A tyrosine, sharing a helix with an arginine and a phenylalanine, marked one side of the binding site on the regulatory protein RecX from Schwartzia succinivorans. Across from it lay another helix, rich in aliphatic side chains, that ran into a polar loop. The design set against this surface was a 72-residue minibinder. Every structure and outcome described here was computed, and none was verified by measurement.

Target sequence: MRRRIKEKPTALVKAVELLAQQEHSEAKLREKLMRREYTEDEIDYAFERLREKHYLNDEEACRRQFGYFFEDGRMSVRQICQKLIQRGFPRELVYSCIPEDKEEHEEEAAFRAACGHFRSTVKRDKIKQFLYRRGFSFSVCEAAVHRFSEEYPDRIEEEQYFDE

Starting binder sequence: DELKEQALYYLRQMRKLGLSEEDYEFVKEALEAVKSSSKKSSEEAKKIKKIVLKQFKKIRKKLAKEILKRLS

Folding the sequences together gives this model.
Amino acid sequence: MRRRIKEKPTALVKAVELLAQQEHSEAKLREKLMRREYTEDEIDYAFERLREKHYLNDEEACRRQFGYFFEDGRMSVRQICQKLIQRGFPRELVYSCIPEDKEEHEEEAAFRAACGHFRSTVKRDKIKQFLYRRGFSFSVCEAAVHRFSEEYPDRIEEEQYFDE
Amino acid sequence: DELKEQALYYLRQMRKLGLSEEDYEFVKEALEAVKSSSKKSSEEAKKIKKIVLKQFKKIRKKLAKEILKRLS
């Protein structure tokens, strides 16, 4: 005889169902379980079991997700960090993922962002402001604007010059 | 995009768990479909997304079952 009402799963079973849907930080998974009214003790037990079997590992998940966005090449390092912090990873862990030699990758990402965004004429300063707001450093913005100007000179609007 | 990230997660979990080649091929096909949808019309892209999400639902159930078996 099939039951008409669904029994509430244990915290462990619910955690596995959530992990089967997508990767989670420990903080985000805990948040979801607490919203479903599981107690701290129930969640702690589930997390201990999941950590033992390597289904929860913030360091591995954070580094892998950082690598994914970094290799994708569309986001600045600052944007990647903000996204991973929003996903619940500890700030210190997220910042530890930043490569020491990120500059070349940042220049390519900034260049791609400018190319995709500015399809018609634009002043150099507007490109710099756009890139800076997306989290690129001053040196990266300068390099990307220079490269954009060289490859798409027809998209560059000359600066208004006023002499006294 | 989100579907691409999700497909890669499933491939990683299926490889970790040693699941069948058939399940693995399902997710690989979904990943290719997601990649190709960026070149297609809006209507074709919506159709591909619906198919991919349906496949992901099946895979999600298999993953949950296998993980629970290994935790028991």
């Amino acid at each position: 005889m099939r039951r008409r009402i669904k029994e509430k799963p244990t915290a462990l079973v619910k955690a596995v169902e959530l992990l089967a849907q997508q990767e989670h930080s420990e903080a985000k998974l805990r948040e979801k379980l607490m919203r479903r009214e599981y107690t701290e003790d129930e969640i702690d037990y589930a997390f201990e079991r999941l950590r033992e079997k390597h289904y929860l590992n913030d360091e591995e998940a954070c580094r892998r997700q950082f690598g994914y966005f970094f290799e994708d090449g569309r986001m600045s390092v600052r944007q990647i960090c903000q996204k991973l912090i929003q996903r619940g990873f500890p700030r210190e862990l997220v910042y530890s993922c930043i490569p020491e030699d990120k500059e070349e990758h940042e220049e390519e990402a900034a260049f791609r962002a400018a190319c995709g965004h500015f399809r018609s004429t634009v002043k150099r300063d507007k490109i710099k402001q756009f890139l800076y707001r997306r989290g690129f450093s001053f040196s990266v913005c300068e390099a990307a604007v220079h490269r954009f100007s060289e490859e798409y000179p027809d998209r560059i609007e000359e600066e208004q010059y006023f002499d006294e | 995009d989100e579907l691409k990230e999700q497909a890669l997660y499933y491939l990683r979990q299926m490889r970790k768990l040693g699941l069948s080649e058939e399940d693995y091929e399902f997710v690989k096909e979904a990943l290719e479909a997601v990649k190709s949808s960026s070149k297609k019309s809006s209507e074709e892209a919506k159709k591909i997304k619906k198919i991919v999400l349906k496949q992901f639902k099946k895979i999600r159930k298999k993953l949950a079952k296998e993980i629970l078996k290994r935790l028991s």

The binder's first helix placed Glu5 and Leu8 against that tyrosine, target Tyr68, while binder Tyr9 and Tyr10 reached the target's Leu19 to Glu23 stretch. Its third helix laid Ile67, Leu68 and Leu71 over a patch that included target Leu12, Val13, Val16 and Tyr55. Each mutant carried changes to the binder and was compared with the baseline, the best design up to that point.

Against the target, the p.Tyr10Asp + p.Ile67Asn form was predicted to perform far worse than the baseline. In the first helix, Tyr10 had hydrogen-bonded to the backbone of target Ala20 and Gln21, whereas the short aspartate only grazed Ala20. In the third, Asn67 kept isoleucine's contacts with target Val16 and Tyr55 and added a hydrogen bond to Tyr55, but brought a polar amide into greasy surroundings. The binder moved, parting its Leu17 from target Tyr55 and its Leu71 from target Leu12. Either change could have been responsible.

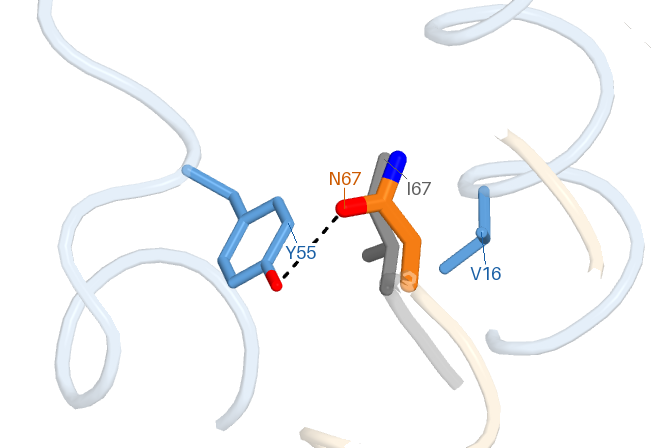
The p.Ile67Asn change beside target Val16 and Tyr55, with the old side chain gray, the new one orange and target residues blue, as in all the close-ups. Here and below, any dashes link polar atoms that lie close in one sampled model; the text goes by what most predictions agree on, which may be fewer bonds.

With p.Gln6Ala + p.Tyr9Thr, modelled binding dropped. Alanine could not make Gln6's hydrogen bond to the backbone of target Gln21. Tyr9 had bonded to the backbone of target Leu19 and rested against Leu19, Gln22 and Glu23, but threonine merely brushed the last two. Binder Gln13 picked up a bond to the Leu19 backbone, while binder Tyr10 lost its backbone bonds. Shortening both side chains probably loosened the hold on this stretch.

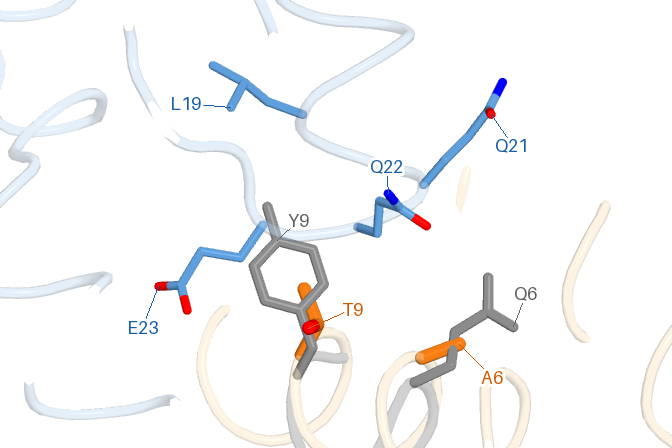
The p.Gln6Ala + p.Tyr9Thr changes with target Leu19, Gln21, Gln22 and Glu23.

As a result of p.Glu5Arg + p.Leu68Gly, predicted affinity fell. Arg5 still touched target Tyr68, bonded to it through backbone and reached Phe69, but it replaced a salt bridge to target Arg87 with a like-charge pairing. Binder Glu2 took over the bridge. In the third helix, glycine gave up nearly all of leucine's contact with target Val13 and Val16, and binder Tyr10 also lost its bond to target Ala20. Repulsion, lost hydrophobic burial and glycine's poor helix propensity were all plausible causes.

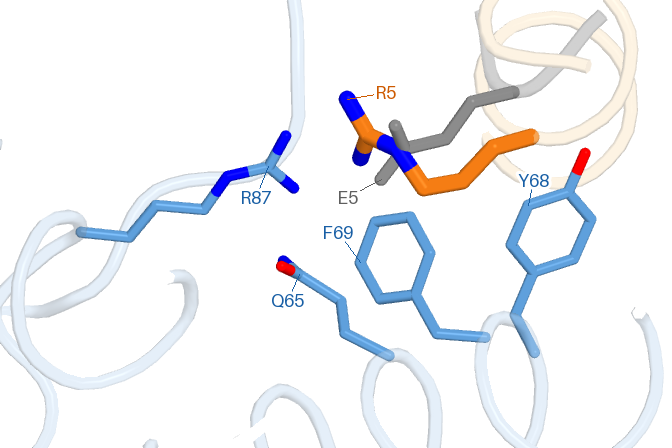
The p.Glu5Arg change with target Gln65, Tyr68, Phe69 and Arg87.

The p.Glu5Met + p.Tyr9Thr mutant, modelled in complex with the target, was seemingly a weaker binder. Methionine lay against target Gln65 and Tyr68 but had no charge to offer Arg87. Thr9 again lacked tyrosine's reach and only skimmed target Glu23, and the backbone bonds made by binder Gln6 and Tyr10 disappeared. Both threonine mutants had thus dislodged Tyr10, suggesting that the ring at position 9 helped to seat its neighbor.

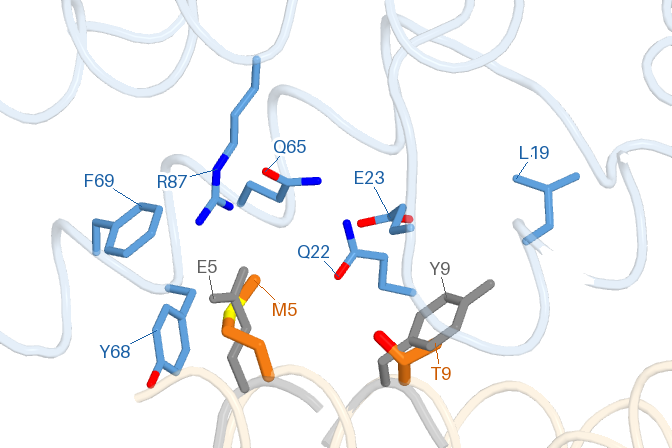
The p.Glu5Met + p.Tyr9Thr changes with target Leu19, Gln22, Glu23, Gln65, Tyr68, Phe69 and Arg87.

The p.Leu8Val change was about neutral for predicted binding. The shorter valine no longer reached target Tyr68, and binder Tyr10 lost its bond to the target's Ala20 backbone. Neither contact appeared essential, and the baseline kept leucine.

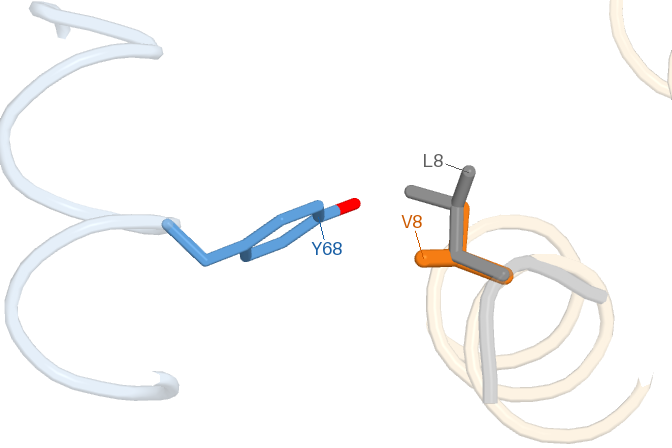
The p.Leu8Val change beside target Tyr68.

Against the target, the p.Leu19Met form performed better than the baseline in the model. This binder position lay in a loop, where neither leucine nor methionine made lasting contact with the target. The contacts did not explain the gain, although an effect on the binder's own fold was conceivable. Met19 was carried into the new baseline.

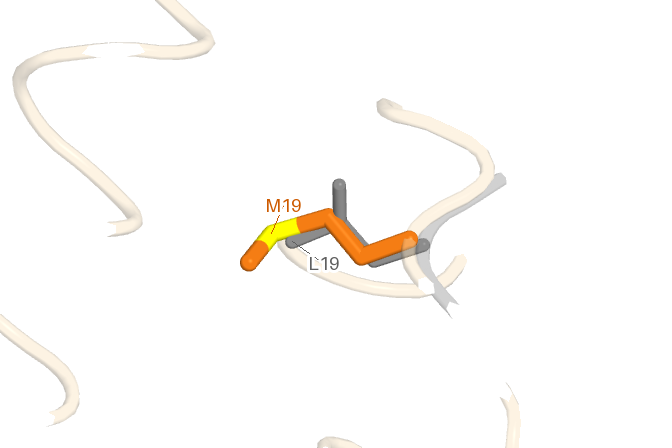
The binder's p.Leu19Met change, with no target residue near enough to draw.

When p.Tyr9Phe + p.Ile67Val was tried, binding declined, according to the model. Phenylalanine stayed against target Gln22 and Glu23 but, lacking the hydroxyl, lost the backbone bond and the contact with target Leu19. Val67 retained isoleucine's partners, target Val16 and Tyr55, with a smaller side chain. The missing hydrogen bond was the more visible explanation, though thinner packing at position 67 could also have contributed.

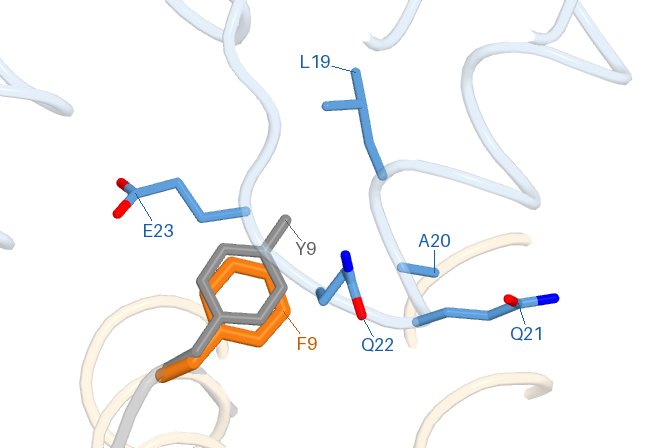
The p.Tyr9Phe change with target Leu19, Ala20, Gln21, Gln22 and Glu23.

With p.Gln13Ser, computed affinity was neither appreciably gained nor lost. Gln13, in the first helix, had only grazed target Tyr55, and serine made no persistent contact. There was apparently little to lose here, and the baseline stood.

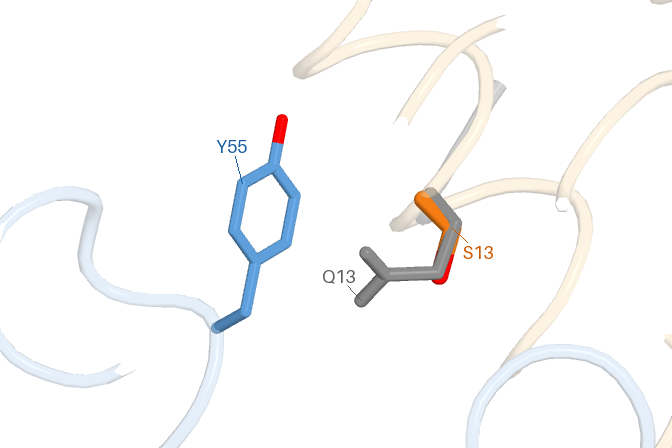
The p.Gln13Ser change near target Tyr55.

In the modelled complex, the p.Leu17Phe + p.Leu68Arg mutant appeared to be a much weaker binder. Phe17, in the first helix, met target Tyr55 as leucine had. Arg68 kept contact with target Val16 but let go of Val13. A charged side chain seemed a poor match for these valines, in keeping with the earlier setback when glycine replaced the same leucine, although the bulkier Phe17 could have shared the blame.

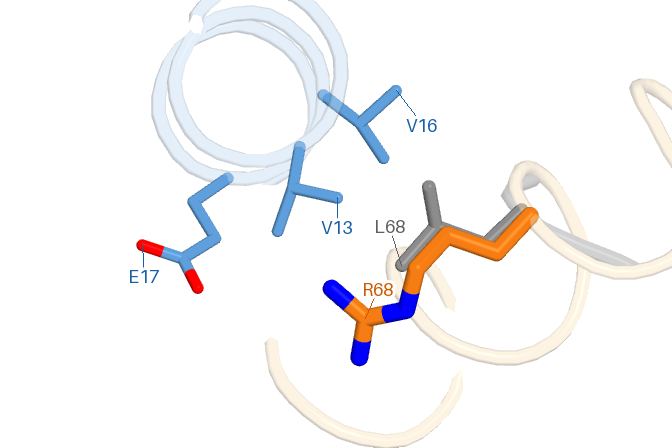
The p.Leu68Arg change with target Val13, Val16 and Glu17.

The p.Tyr9Asn change was predicted to be unfavorable for binding. Asparagine abandoned target Leu19, Gln22 and Glu23 and hydrogen-bonded to target Arg64 instead. Binder Gln6 and Tyr10 lost their bonds to the target's Gln21 backbone, and binder Arg12 lost its salt bridge to target Glu23. New salt bridges from binder Glu2 to target Lys83 and Arg87, and a contact between binder Glu5 and target Phe69, did not compensate. Made alone, this change suggested that polarity without reach was insufficient at position 9.

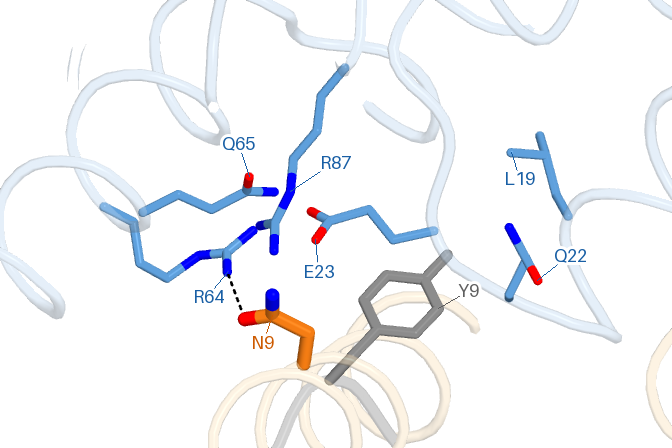
The p.Tyr9Asn change with target Leu19, Gln22, Glu23, Arg64, Gln65 and Arg87.

Against the target, the p.Tyr9Trp form was expected to perform on a par with the baseline. Tryptophan preserved the bond to the target's Leu19 backbone, presumably through its indole NH, and still lay against Gln22 and Glu23. Packing against Leu19 lapsed, as did binder Gln6's bond to target Gln21. Taken with threonine, phenylalanine and asparagine, this pointed to a preference for a large ring bearing a hydrogen-bond donor. The baseline retained tyrosine.

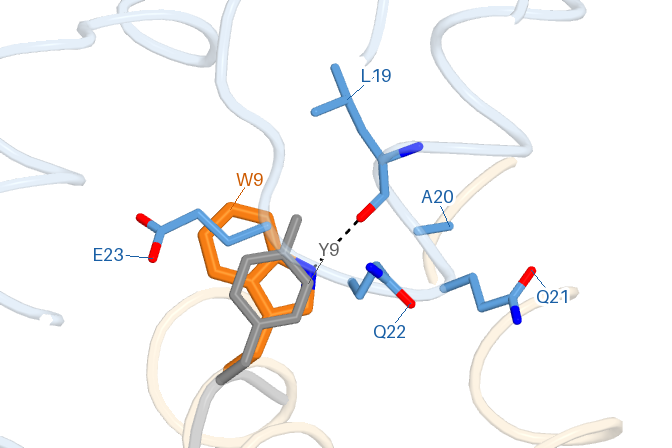
The p.Tyr9Trp change with target Leu19, Ala20, Gln21, Gln22 and Glu23.

With p.Lys4Glu + p.Tyr10His, modelled binding rose. Lys4, in the first helix, had only brushed target Tyr68 and Asp72, whereas glutamate settled against Tyr68. Tyr10 in this baseline bonded to the backbone of target Gln21 alone, while histidine reached that of Ala20 too. Binder Glu5 gained contact with target Phe69, and binder Arg60 bonded to the Gln21 backbone as Gln6 released it. The compact imidazole may have suited the end of the target helix, but neither change was tested alone. Both entered the baseline.

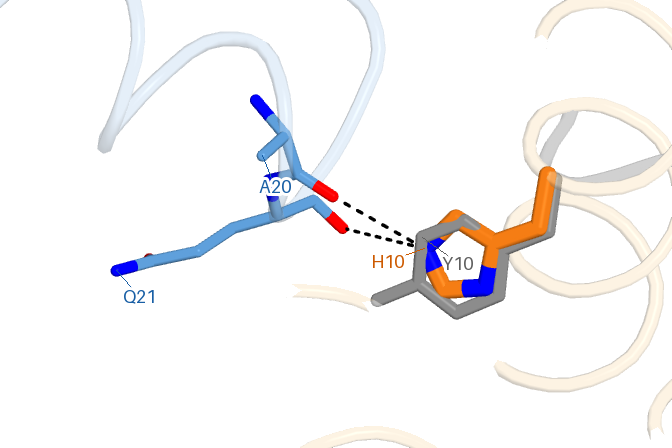
The p.Tyr10His change with target Ala20 and Gln21.

Following p.Arg60Tyr + p.Ala64Val, both in the third helix, some predicted affinity was lost. Tyr60 kept arginine's contacts with target Ala20 and Gln21 and added Glu17, but gave up the Gln21 backbone bond. Val64 pressed against target Glu17, where alanine had lightly touched Val16, Glu17 and Ala20. Binder Glu4 and Gln6 gained hydrogen bonds to target Tyr68 and Gln21, respectively. Crowding an acidic residue with bulky, uncharged side chains might have been the cost.

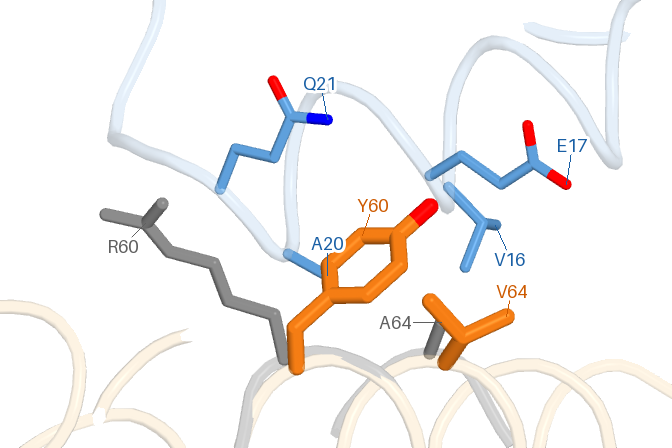
The p.Arg60Tyr + p.Ala64Val changes with target Val16, Glu17, Ala20 and Gln21.

The p.Arg60Gln mutant, modelled with the target, was seemingly no different as a binder. Glutamine stayed against target Ala20 and Gln21 without the backbone bond, which binder Gln6 again supplied. Binder Glu4 traded packing against target Tyr68 for a hydrogen bond. Arginine stayed in the baseline, but its charge and bond looked dispensable, so their loss was unlikely to explain the preceding mutant.

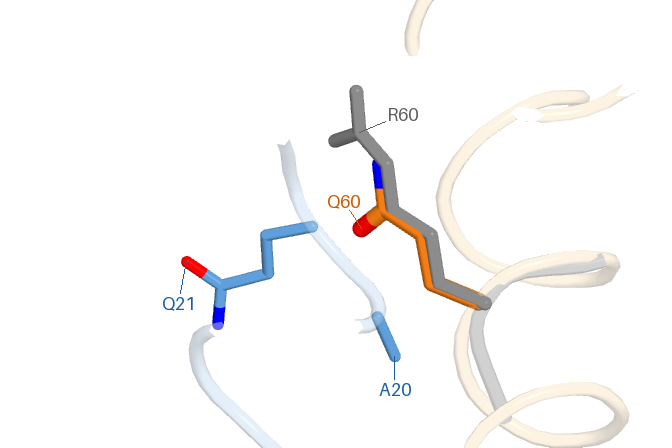
The p.Arg60Gln change with target Ala20 and Gln21.

The p.Asp1Ser change was essentially neutral for computed binding. At the binder's N-terminus, both side chains made only glancing contact with target Tyr68, so the charge probably mattered little. The change was not kept.

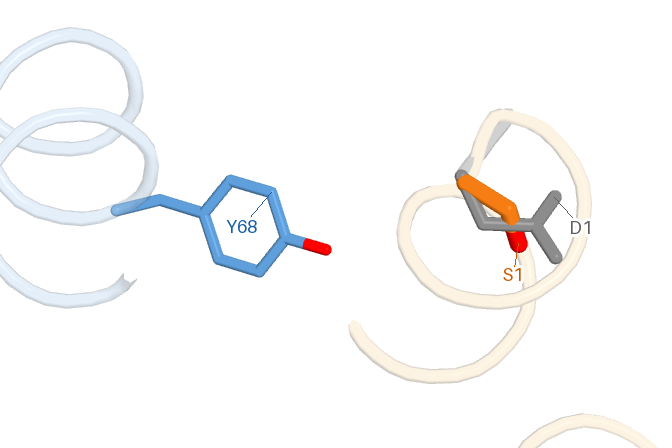
The p.Asp1Ser change near target Tyr68.

Against the target, the p.His10Arg form was predicted to perform far worse than the baseline. Arginine bonded to target Gln22 in place of the Ala20 and Gln21 backbone, and the binder settled into a different position. Its Glu4 and Glu5 left target Tyr68, Glu5 also left Phe69, and its Lys16 approached the like-charged target Arg64. Binder Tyr9 gained a bond to target Glu23 and contact with Tyr68, without rescuing the result. The long, charged side chain apparently could not fit where histidine had, and the change was dropped.

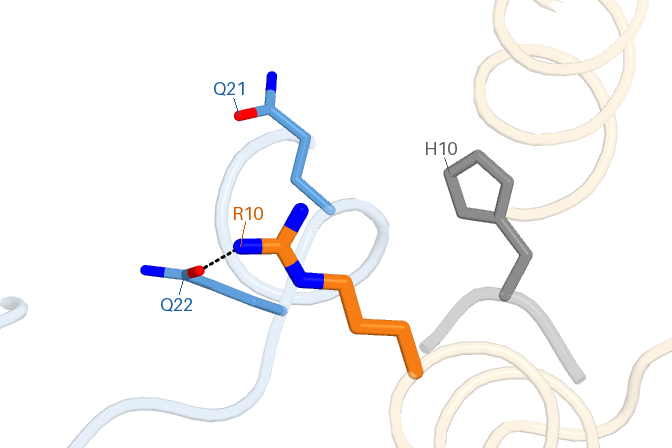
The p.His10Arg change with target Gln21 and Gln22, the old binder overlaid on the new pose.

The best design overall carried p.Lys4Glu + p.Tyr10His + p.Leu19Met. It was predicted to bind far better than the starting design, with a confidently modelled interface.

Final binder sequence: DELEEQALYHLRQMRKLGMSEEDYEFVKEALEAVKSSSKKSSEEAKKIKKIVLKQFKKIRKKLAKEILKRLS

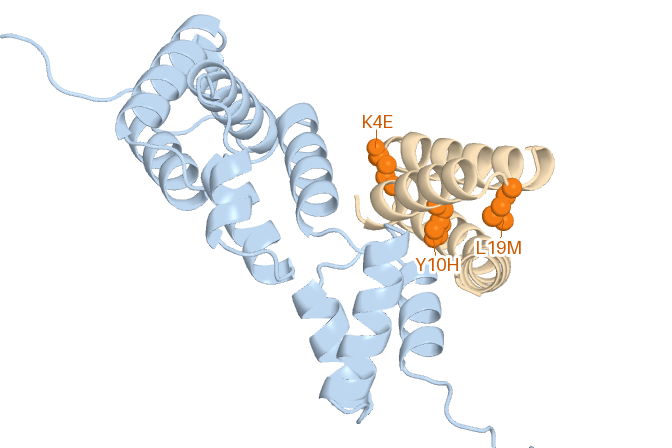
The whole final complex, with the target pale blue, the binder pale orange and side chains differing from the start as orange spheres.

Above all, the predictions favored a binder that engaged the target's backbone from Leu19 to Gln21. Binder position 9 did best with a large aromatic donor, tyrosine or tryptophan, and position 10 with a ring able to hydrogen-bond, histidine in the best design. Small residues at position 9 and arginine at position 10 were disfavored, as were mutants containing Phe9 or Asp10.

On the evidence of paired changes, the predictions also favored large aliphatic residues at binder positions 67 and 68 over target Val13, Val16 and Tyr55, and glutamates at positions 4 and 5 beside target Tyr68, with Glu5 bridging to Arg87. Glycine or polar groups in the hydrophobic patch, loss of the acid at position 5, and added bulk at positions 60 and 64 together were best avoided. Binder Arg12, Lys16 and Leu71 contributed contacts but were never varied, and Met19 helped for reasons the interface did not reveal. Positions 1, 8, 13 and 60 each tolerated a smaller or similarly sized residue with little predicted effect.